# Changing a minibinder against a sigma-70 region 2 protein

The target is an RNA polymerase sigma-70 region 2 domain-containing protein from a Planctomycetota bacterium, possibly just one domain of it.

Target sequence: MPTRIGFPETRWSLIGRLSLRPAEAAVVMDQYADSISRYLRLKLPNESDLEDVIQEVLLHLFEHPELMAAAEPGVGSRFRYLLMTLAWNEARNRLRERWRRQHREKPVLPDDGAQPAAPAPESSETMAMDRAWAESLLAQSWADVRAWASDGTLEAEIPELLEGHLVRGRNLRDLAAELKLPLATCHRRLARGRTWLQKAIVDRLRQAGEIPDGDDQADACSLLLEILKK

Starting binder: DRERRRLIKKVRKIFRRSQKRLRRIMRKRGEEVEEEEGSDSEEGRRRRRRRREEVIIEGLKAFIRLDLDFDFFFSYVKDIDIRR

Here is the predicted structure of the unmutated complex.
Amino acid sequence: MPTRIGFPETRWSLIGRLSLRPAEAAVVMDQYADSISRYLRLKLPNESDLEDVIQEVLLHLFEHPELMAAAEPGVGSRFRYLLMTLAWNEARNRLRERWRRQHREKPVLPDDGAQPAAPAPESSETMAMDRAWAESLLAQSWADVRAWASDGTLEAEIPELLEGHLVRGRNLRDLAAELKLPLATCHRRLARGRTWLQKAIVDRLRQAGEIPDGDDQADACSLLLEILKK
Amino acid sequence: DRERRRLIKKVRKIFRRSQKRLRRIMRKRGEEVEEEEGSDSEEGRRRRRRRREEVIIEGLKAFIRLDLDFDFFFSYVKDIDIRR
């Protein structure tokens, strides 16, 4: 089974049976910190202390990897659902404590007293989690392309060509004139940029355990598109 | 094989038409973002940075949808002049 790269068997199997070592916890948090942040911003769009709470939540999860090992995954559950549920619970706890401290009133009653499990697939919570995760993956893939242009792996004009053409809707002839490049060169560089963006997406999906190593790039992008349709 | 080529040509025409329409939409959206510049405060700068990122993400979603519509079209694009 080609699913063992980076972790034994599956991420659920590794986390459910073993405590994460510090190095593995750092890798997991590096992969998911941005997506957790985006999820919490989606859930709490008007909270004044939100950025501070997000930092506190991320640190708490990094310092307490055993929380992931204590959770029991449900059928069809994904690791990101567990992780974002843990983050949401911790964010709520910290906001309740801040609210109590500021108002000196009796605390809001806790949830029903049961530890929350990862939500069922296809719920409204998992749709929001999937959106935050997929958008984070795209943002990080875009950052990869920009980093490659900055370090010389890609031509420096490629991010500007991709942004101008894809995002701002400018035709390539106008962009070529602005950048003082031949139009044919802009066509080639745009095509190259598209290919490297796909590579960045595939690499990050593979790192997250969503596809096995060595799979076709097209299948990975199709998976992401399916997630984004929700 | 002749039927496959006919289908690919038809799909390419549809794809080019869709790309052209999408570029017009993204151009108008980009103009609206530029007109909404905010305050110089630290919070205003963060808000503008997040809005620019949202525009990038929406553009990337559109790119993925159009570039990956069909397996044979994606395979055809992959064969064009990418290798040099």

All structures and binding effects here are computed; nothing is measured.

## 1. D71->M and F72->R

With D71->M and F72->R, the binder is predicted to bind better. The starting design has no reliable placement on the target. Now, on the binder's second helix, R72 hydrogen bonds to target S222 and M71 grazes target Q198. Arginine offers hydrogen-bond donors that phenylalanine lacks, which may help fix the position. Both changes carry forward.

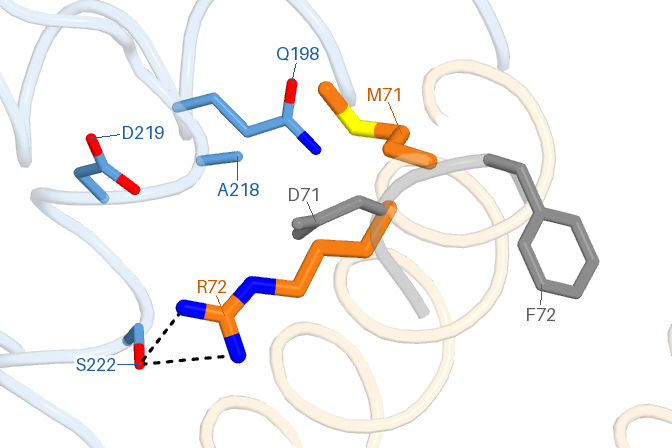
F72->R and D71->M near target Q198, A218, D219 and S222, with old side chains gray, new ones orange and target residues blue. These views use one predicted model apiece and draw its polar contacts as dashes; only those that persist from model to model count as bonds in the text.

## 2. R27->D and R72->E

R27->D and R72->E are a probable impairment, going by the prediction. In the running best, R27 on the binder's first helix hydrogen bonds to the backbone of target R168 and G169, while binder R72 bonds to target S222. With both charges reversed, the binder has no dependable position. Carboxylates probably cannot replace arginine's reach and donor groups.

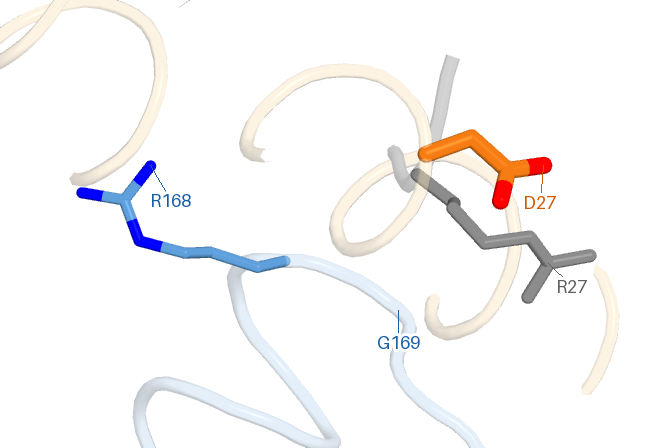
R27->D beside target R168 and G169, with the variant superimposed on the earlier design's pose.

## 3. V55->L and F63->A

With V55->L and F63->A in place, predicted binding is stronger than for the running best. Binder V55 only brushes target V167 and R168, whereas the longer leucine packs against V167. Binder F63 lies against target L166, R194 and L197, and alanine keeps only L166. Leucine's reach may help, or losing the ring may relieve crowding. Both changes are kept.

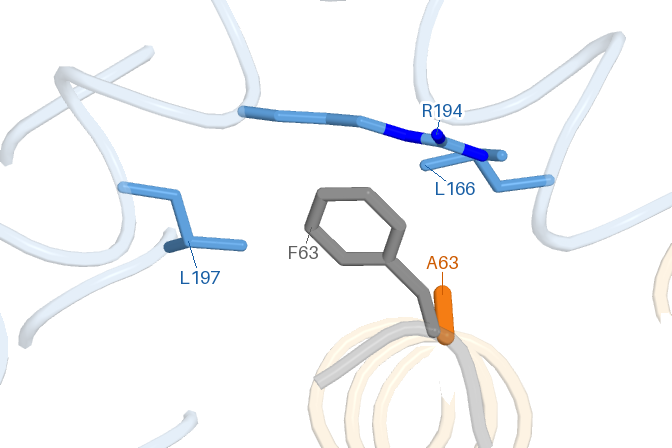
F63->A among target L166, R194 and L197.

## 4. I64->R and L68->F

Due to I64->R and L68->F, the modelled interaction is badly undermined. Binder I64 normally rests on target I201, and binder L68 on target A218, C221 and L225. The variant has no convincing placement. A charge on this greasy surface is probably costly, and the phenyl ring may be too bulky.

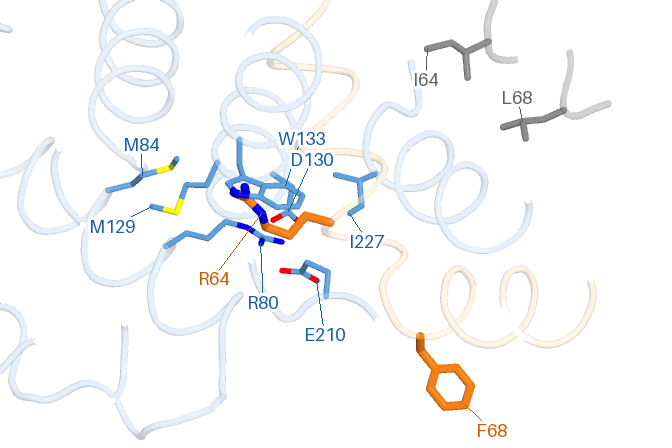
L68->F and I64->R, with the variant superimposed on the earlier design's pose and target R80, M84, M129, D130, W133, E210 and I227 drawn.

## 5. E43->D and D67->A

As for E43->D and D67->A, the binder is expected to bind worse. Binder E43 has no lasting contact, but binder D67 forms a salt bridge with target R194. Alanine cannot make that bridge, and the binding position becomes uncertain. The lost charge pair is the likelier cause, though aspartate at 43 could also weaken the helix.

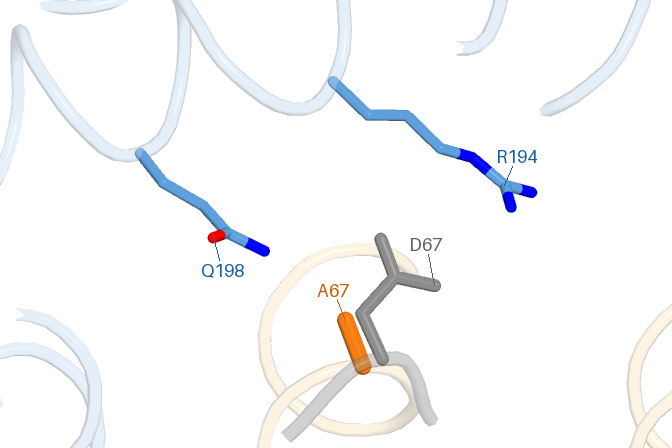
D67->A near target R194 and Q198, with the variant overlaid on the earlier design's pose.

## 6. M26->Y and L68->F

M26->Y and L68->F come out as a probable impairment in the model. Binder M26 packs against target V167, and binder L68 against target A218, C221 and L225. With rigid rings replacing both, no reliable placement emerges. Phenylalanine at 68 again looks suspect, but it is never tested alone.

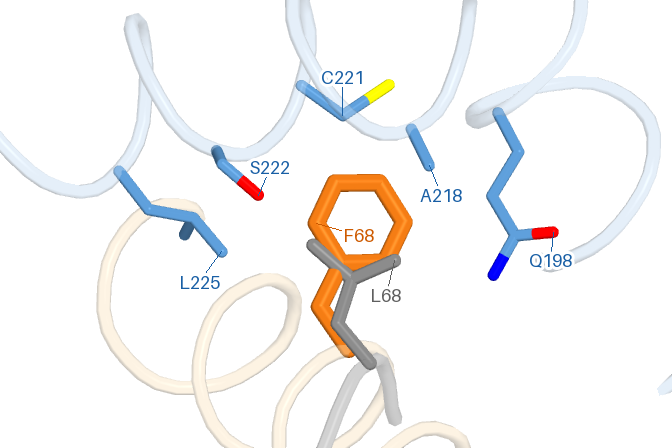
L68->F beside target Q198, A218, C221, S222 and L225.

## 7. M26->L and L60->I

With M26->L and L60->I in place, computed binding is weaker than for the running best. Binder L26 keeps methionine's contact with target V167 and adds R168. Binder I60 touches target L138 and L197 as well as W142, which leucine already reaches. Elsewhere, binder R27 gains a backbone bond to target R168 and binder K61 meets target L138, but binder R72 loses target S222. The mostly added contacts do not explain the decline.

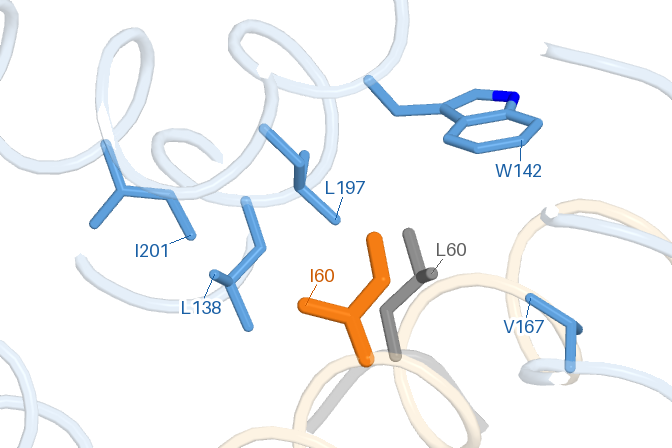
L60->I among target L138, W142, V167, L197 and I201.

## 8. R46->L and I57->H

Due to R46->L and I57->H, the predicted interaction is severely weakened. Binder R46 makes no steady contact, while binder I57 packs against target E135. The variant lacks a trustworthy position. Isoleucine may suit the carbon stem of that glutamate better than a polar ring does, although an effect of L46 on the binder's fold cannot be excluded.

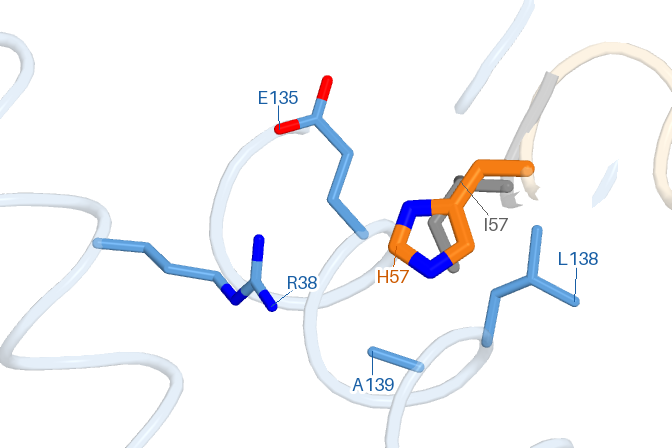
I57->H near target R38, E135, L138 and A139.

## 9. R50->H and R65->F

As for R50->H and R65->F, the binder ends up binding worse in the prediction. Binder position 50 has no persistent contact either way, and F65 lies on target L225 just as R65 does. Binder K61 gains a salt bridge to target E135 and binder I64 reaches target L138, but binder I56 loses target V167 and binder L68 loses target A218. The helix may shift into a poorer fit.

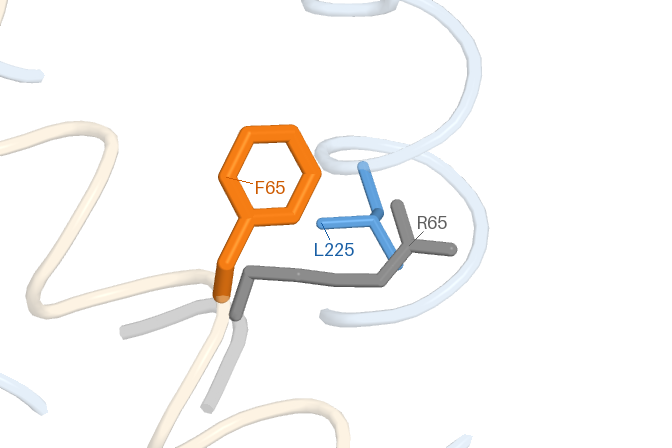
R65->F against target L225.

## 10. I64->W and R65->Y

I64->W and R65->Y are computed to be a major impairment. In the running best, these binder neighbors pack against target I201 and L225, respectively. Two large rings there leave the binder without a credible placement. Since neither arginine nor tryptophan at 64 has fared well, the space probably suits a compact hydrophobic side chain.

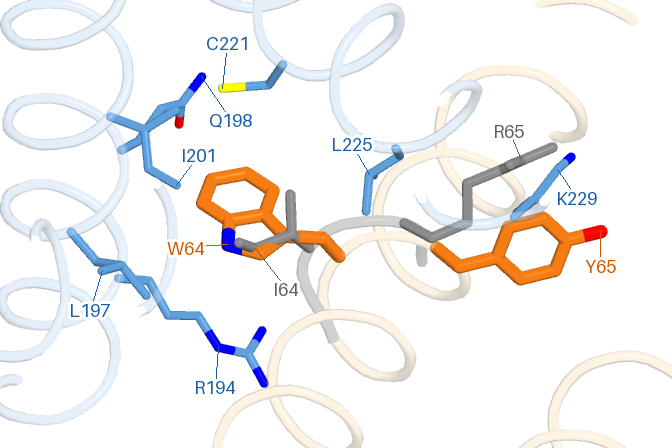
I64->W and R65->Y near target R194, L197, Q198, I201, C221, L225 and K229.

## 11. G30->A and R52->Y

With G30->A and R52->Y in place, predicted binding is much stronger than for the running best. Neither old binder residue holds a steady contact. Now A30 packs on target R168, and Y52 lies against target E163 while hydrogen bonding to both E163 and R168. Binder L60 also gains target L197.

Tyrosine's hydroxyl can both donate and accept, which suits an acid beside a base, and alanine favors a helix more than glycine does. Either may contribute, and both are kept.

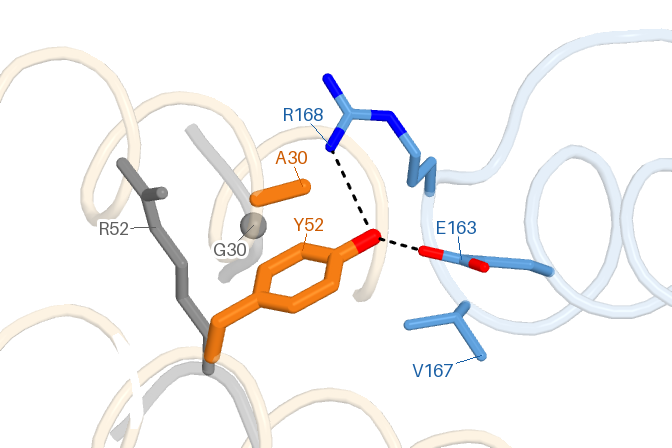
R52->Y and G30->A beside target E163, V167 and R168.

## 12. I56->F and L68->Y

Due to I56->F and L68->Y, the interaction is expected to suffer greatly. Binder F56 keeps isoleucine's contacts with target W142 and V167 and adds E163. Binder Y68 stays on target L225 but trades C221 for S222. Meanwhile, binder L60 and I64 both lose target L197, suggesting that the rings prop the helix away from the hydrophobic surface.

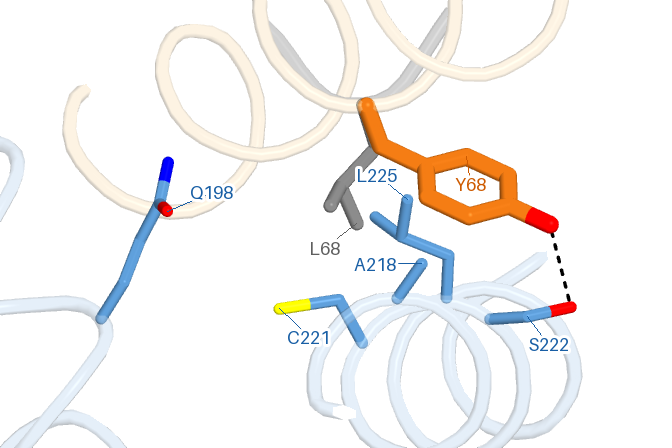
L68->Y near target Q198, A218, C221, S222 and L225.

## 13. L60->P and A63->S

As for L60->P and A63->S, the modelled binder binds far worse. Binder L60 sits among target L138, W142, V167 and L197, and binder A63 rests on target L166. The variant finds no dependable position. Proline removes a backbone hydrogen bond in mid-helix and probably distorts it, while serine puts a hydroxyl against a nonpolar partner.

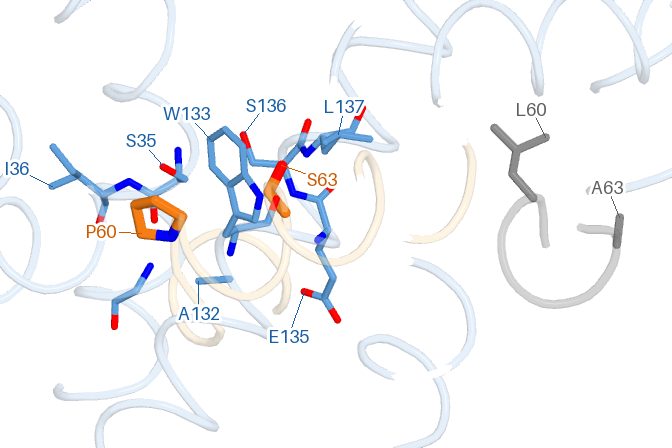
L60->P and A63->S, with the variant overlaid on the earlier design's pose and target S35, I36, Y39, A132, W133, E135, S136 and L137 drawn.

## 14. M26->R and E34->Y

M26->R and E34->Y are a probable large impairment to predicted binding. Binder position 26 trades packing on target V167 for a hydrogen bond to the backbone of target L166. Binder position 34 swaps its salt bridge with target R168 for packing there and a hydrogen bond to target E163.

Binder I56 and L68 pick up target E163 and S222, respectively, but binder Y52 loses its bond to target R168. The new tyrosine may compete with Y52, and arginine may cover V167 poorly.

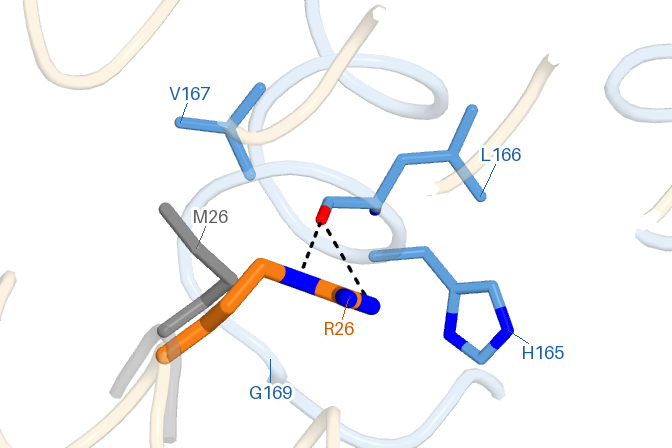
M26->R beside target H165, L166, V167 and G169.

## 15. R23->E and E34->A

With R23->E and E34->A in place, computed binding is about the same as for the running best. Binder E23 keeps arginine's contact with target G169 but drops H165, and binder A34 gives up the salt bridge to target R168. These contacts seem dispensable, unless the two changes offset each other. Neither change is kept.

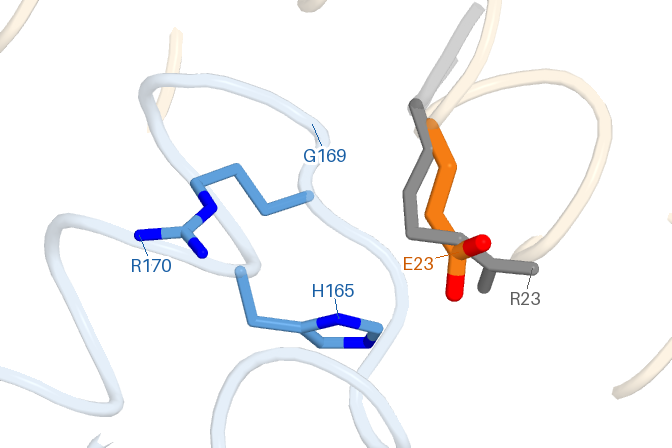
R23->E near target H165, G169 and R170.

## 16. A30->R and D67->W

Due to A30->R and D67->W, the predicted interaction is sharply undermined, with no reliable placement left. The first change puts a long, positive side chain where binder A30 touches target R168, inviting crowding and repulsion. The second removes the salt bridge to target R194. Both variants lacking binder D67 fare poorly, which suggests that its charge matters.

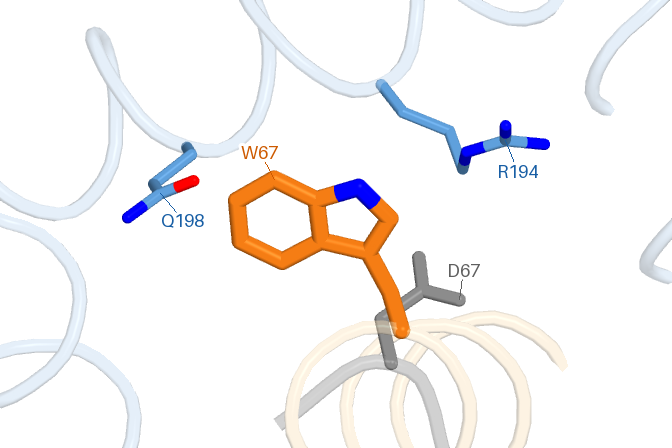
D67->W beside target R194 and Q198.

## 17. L60->F and L68->V

As for L60->F and L68->V, the binder is predicted to bind better. Binder F60 keeps leucine's contacts with target L138, W142, V167 and L197 and extends to L162 and L166. The smaller binder V68 stays on target L225 but leaves C221, which binder I64 picks up while losing target L197. The ring plausibly fills the pocket more completely, and valine may let the helix settle. Both changes carry forward.

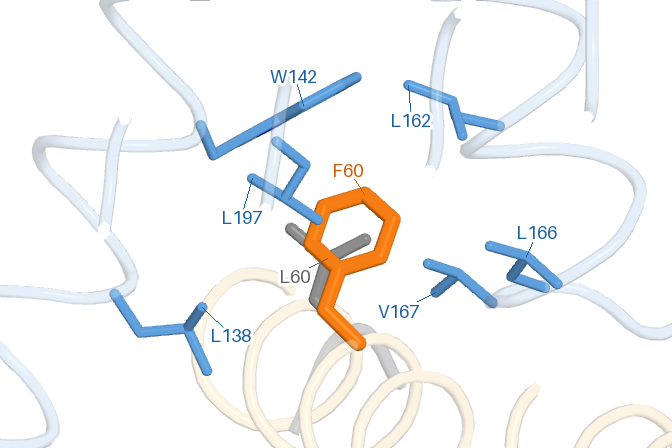
L60->F among target L138, W142, L162, L166, V167 and L197.

## 18. Y52->K and F60->Y

Y52->K and F60->Y are a severe impairment in the model, leaving the binder's position uncertain. Lysine cannot reproduce binder Y52's ring packing and hydrogen bonds with target E163 and R168, and R168 may repel it. Tyrosine at binder position 60 adds a hydroxyl to a hydrophobic pocket, where it may lack a partner. Either could account for the loss.

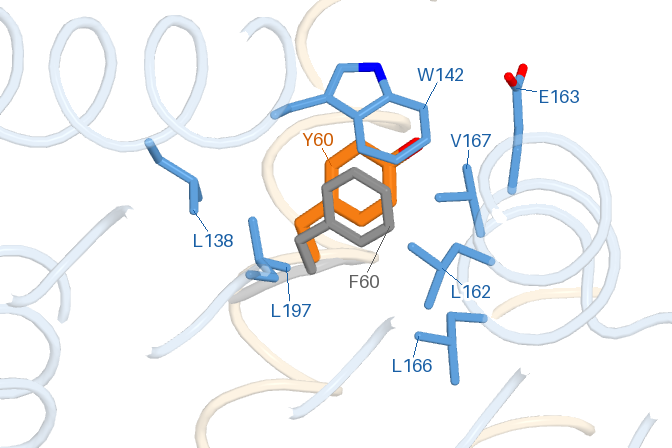
F60->Y among target L138, W142, L162, E163, L166, V167 and L197.

## The resulting design

Variant 17 is the best overall, with a confidently modelled interface and far better predicted binding than the start. It carries G30->A, R52->Y, V55->L, L60->F, F63->A, L68->V, D71->M and F72->R.

Final binder: DRERRRLIKKVRKIFRRSQKRLRRIMRKRAEEVEEEEGSDSEEGRRRRRRRYEELIIEGFKAAIRLDVDFMRFFSYVKDIDIRR

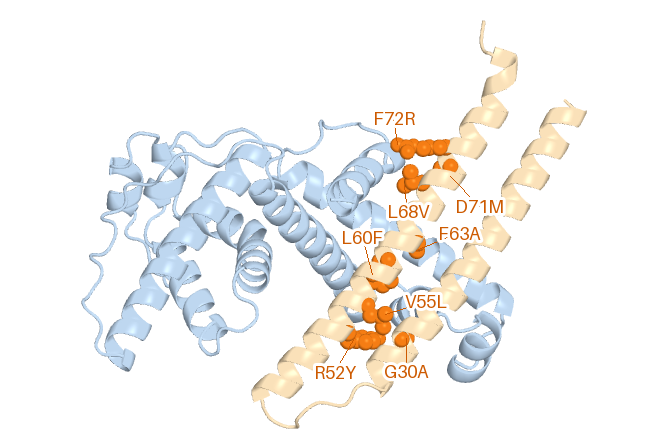
The whole final complex, with the target pale blue, the binder pale orange and side chains that differ from the start as orange spheres.

## What this target wants from a binder

Every change comes paired with another, so preferences at single positions are inferences.

The predictions favor a hydrophobic face on the binder's second helix, centered on F60 in the pocket of target L138, W142, L162, L166, V167 and L197. Around it, aliphatic side chains do best: binder L55 on target V167, I56 on W142, I57 on E135, A63 on L166, I64 on C221 and L225, and V68 on L225. The first helix adds M26 against target V167 and a small A30 against target R168.

At the rim, the predictions favor matched polar groups: binder Y52 with target E163 and R168, acidic D67 with R194 and Q198, R72 with S222, and R27 with the G169 backbone. Binder positions 23 and 34 look more forgiving.

They argue against aromatic rings at binder positions 26, 56 and 63 to 68, positive charge at 26, 30, 52 or 64, acids at 27 and 72, and proline or a hydroxyl at 60. Added contacts seem to help only when the surrounding fit survives.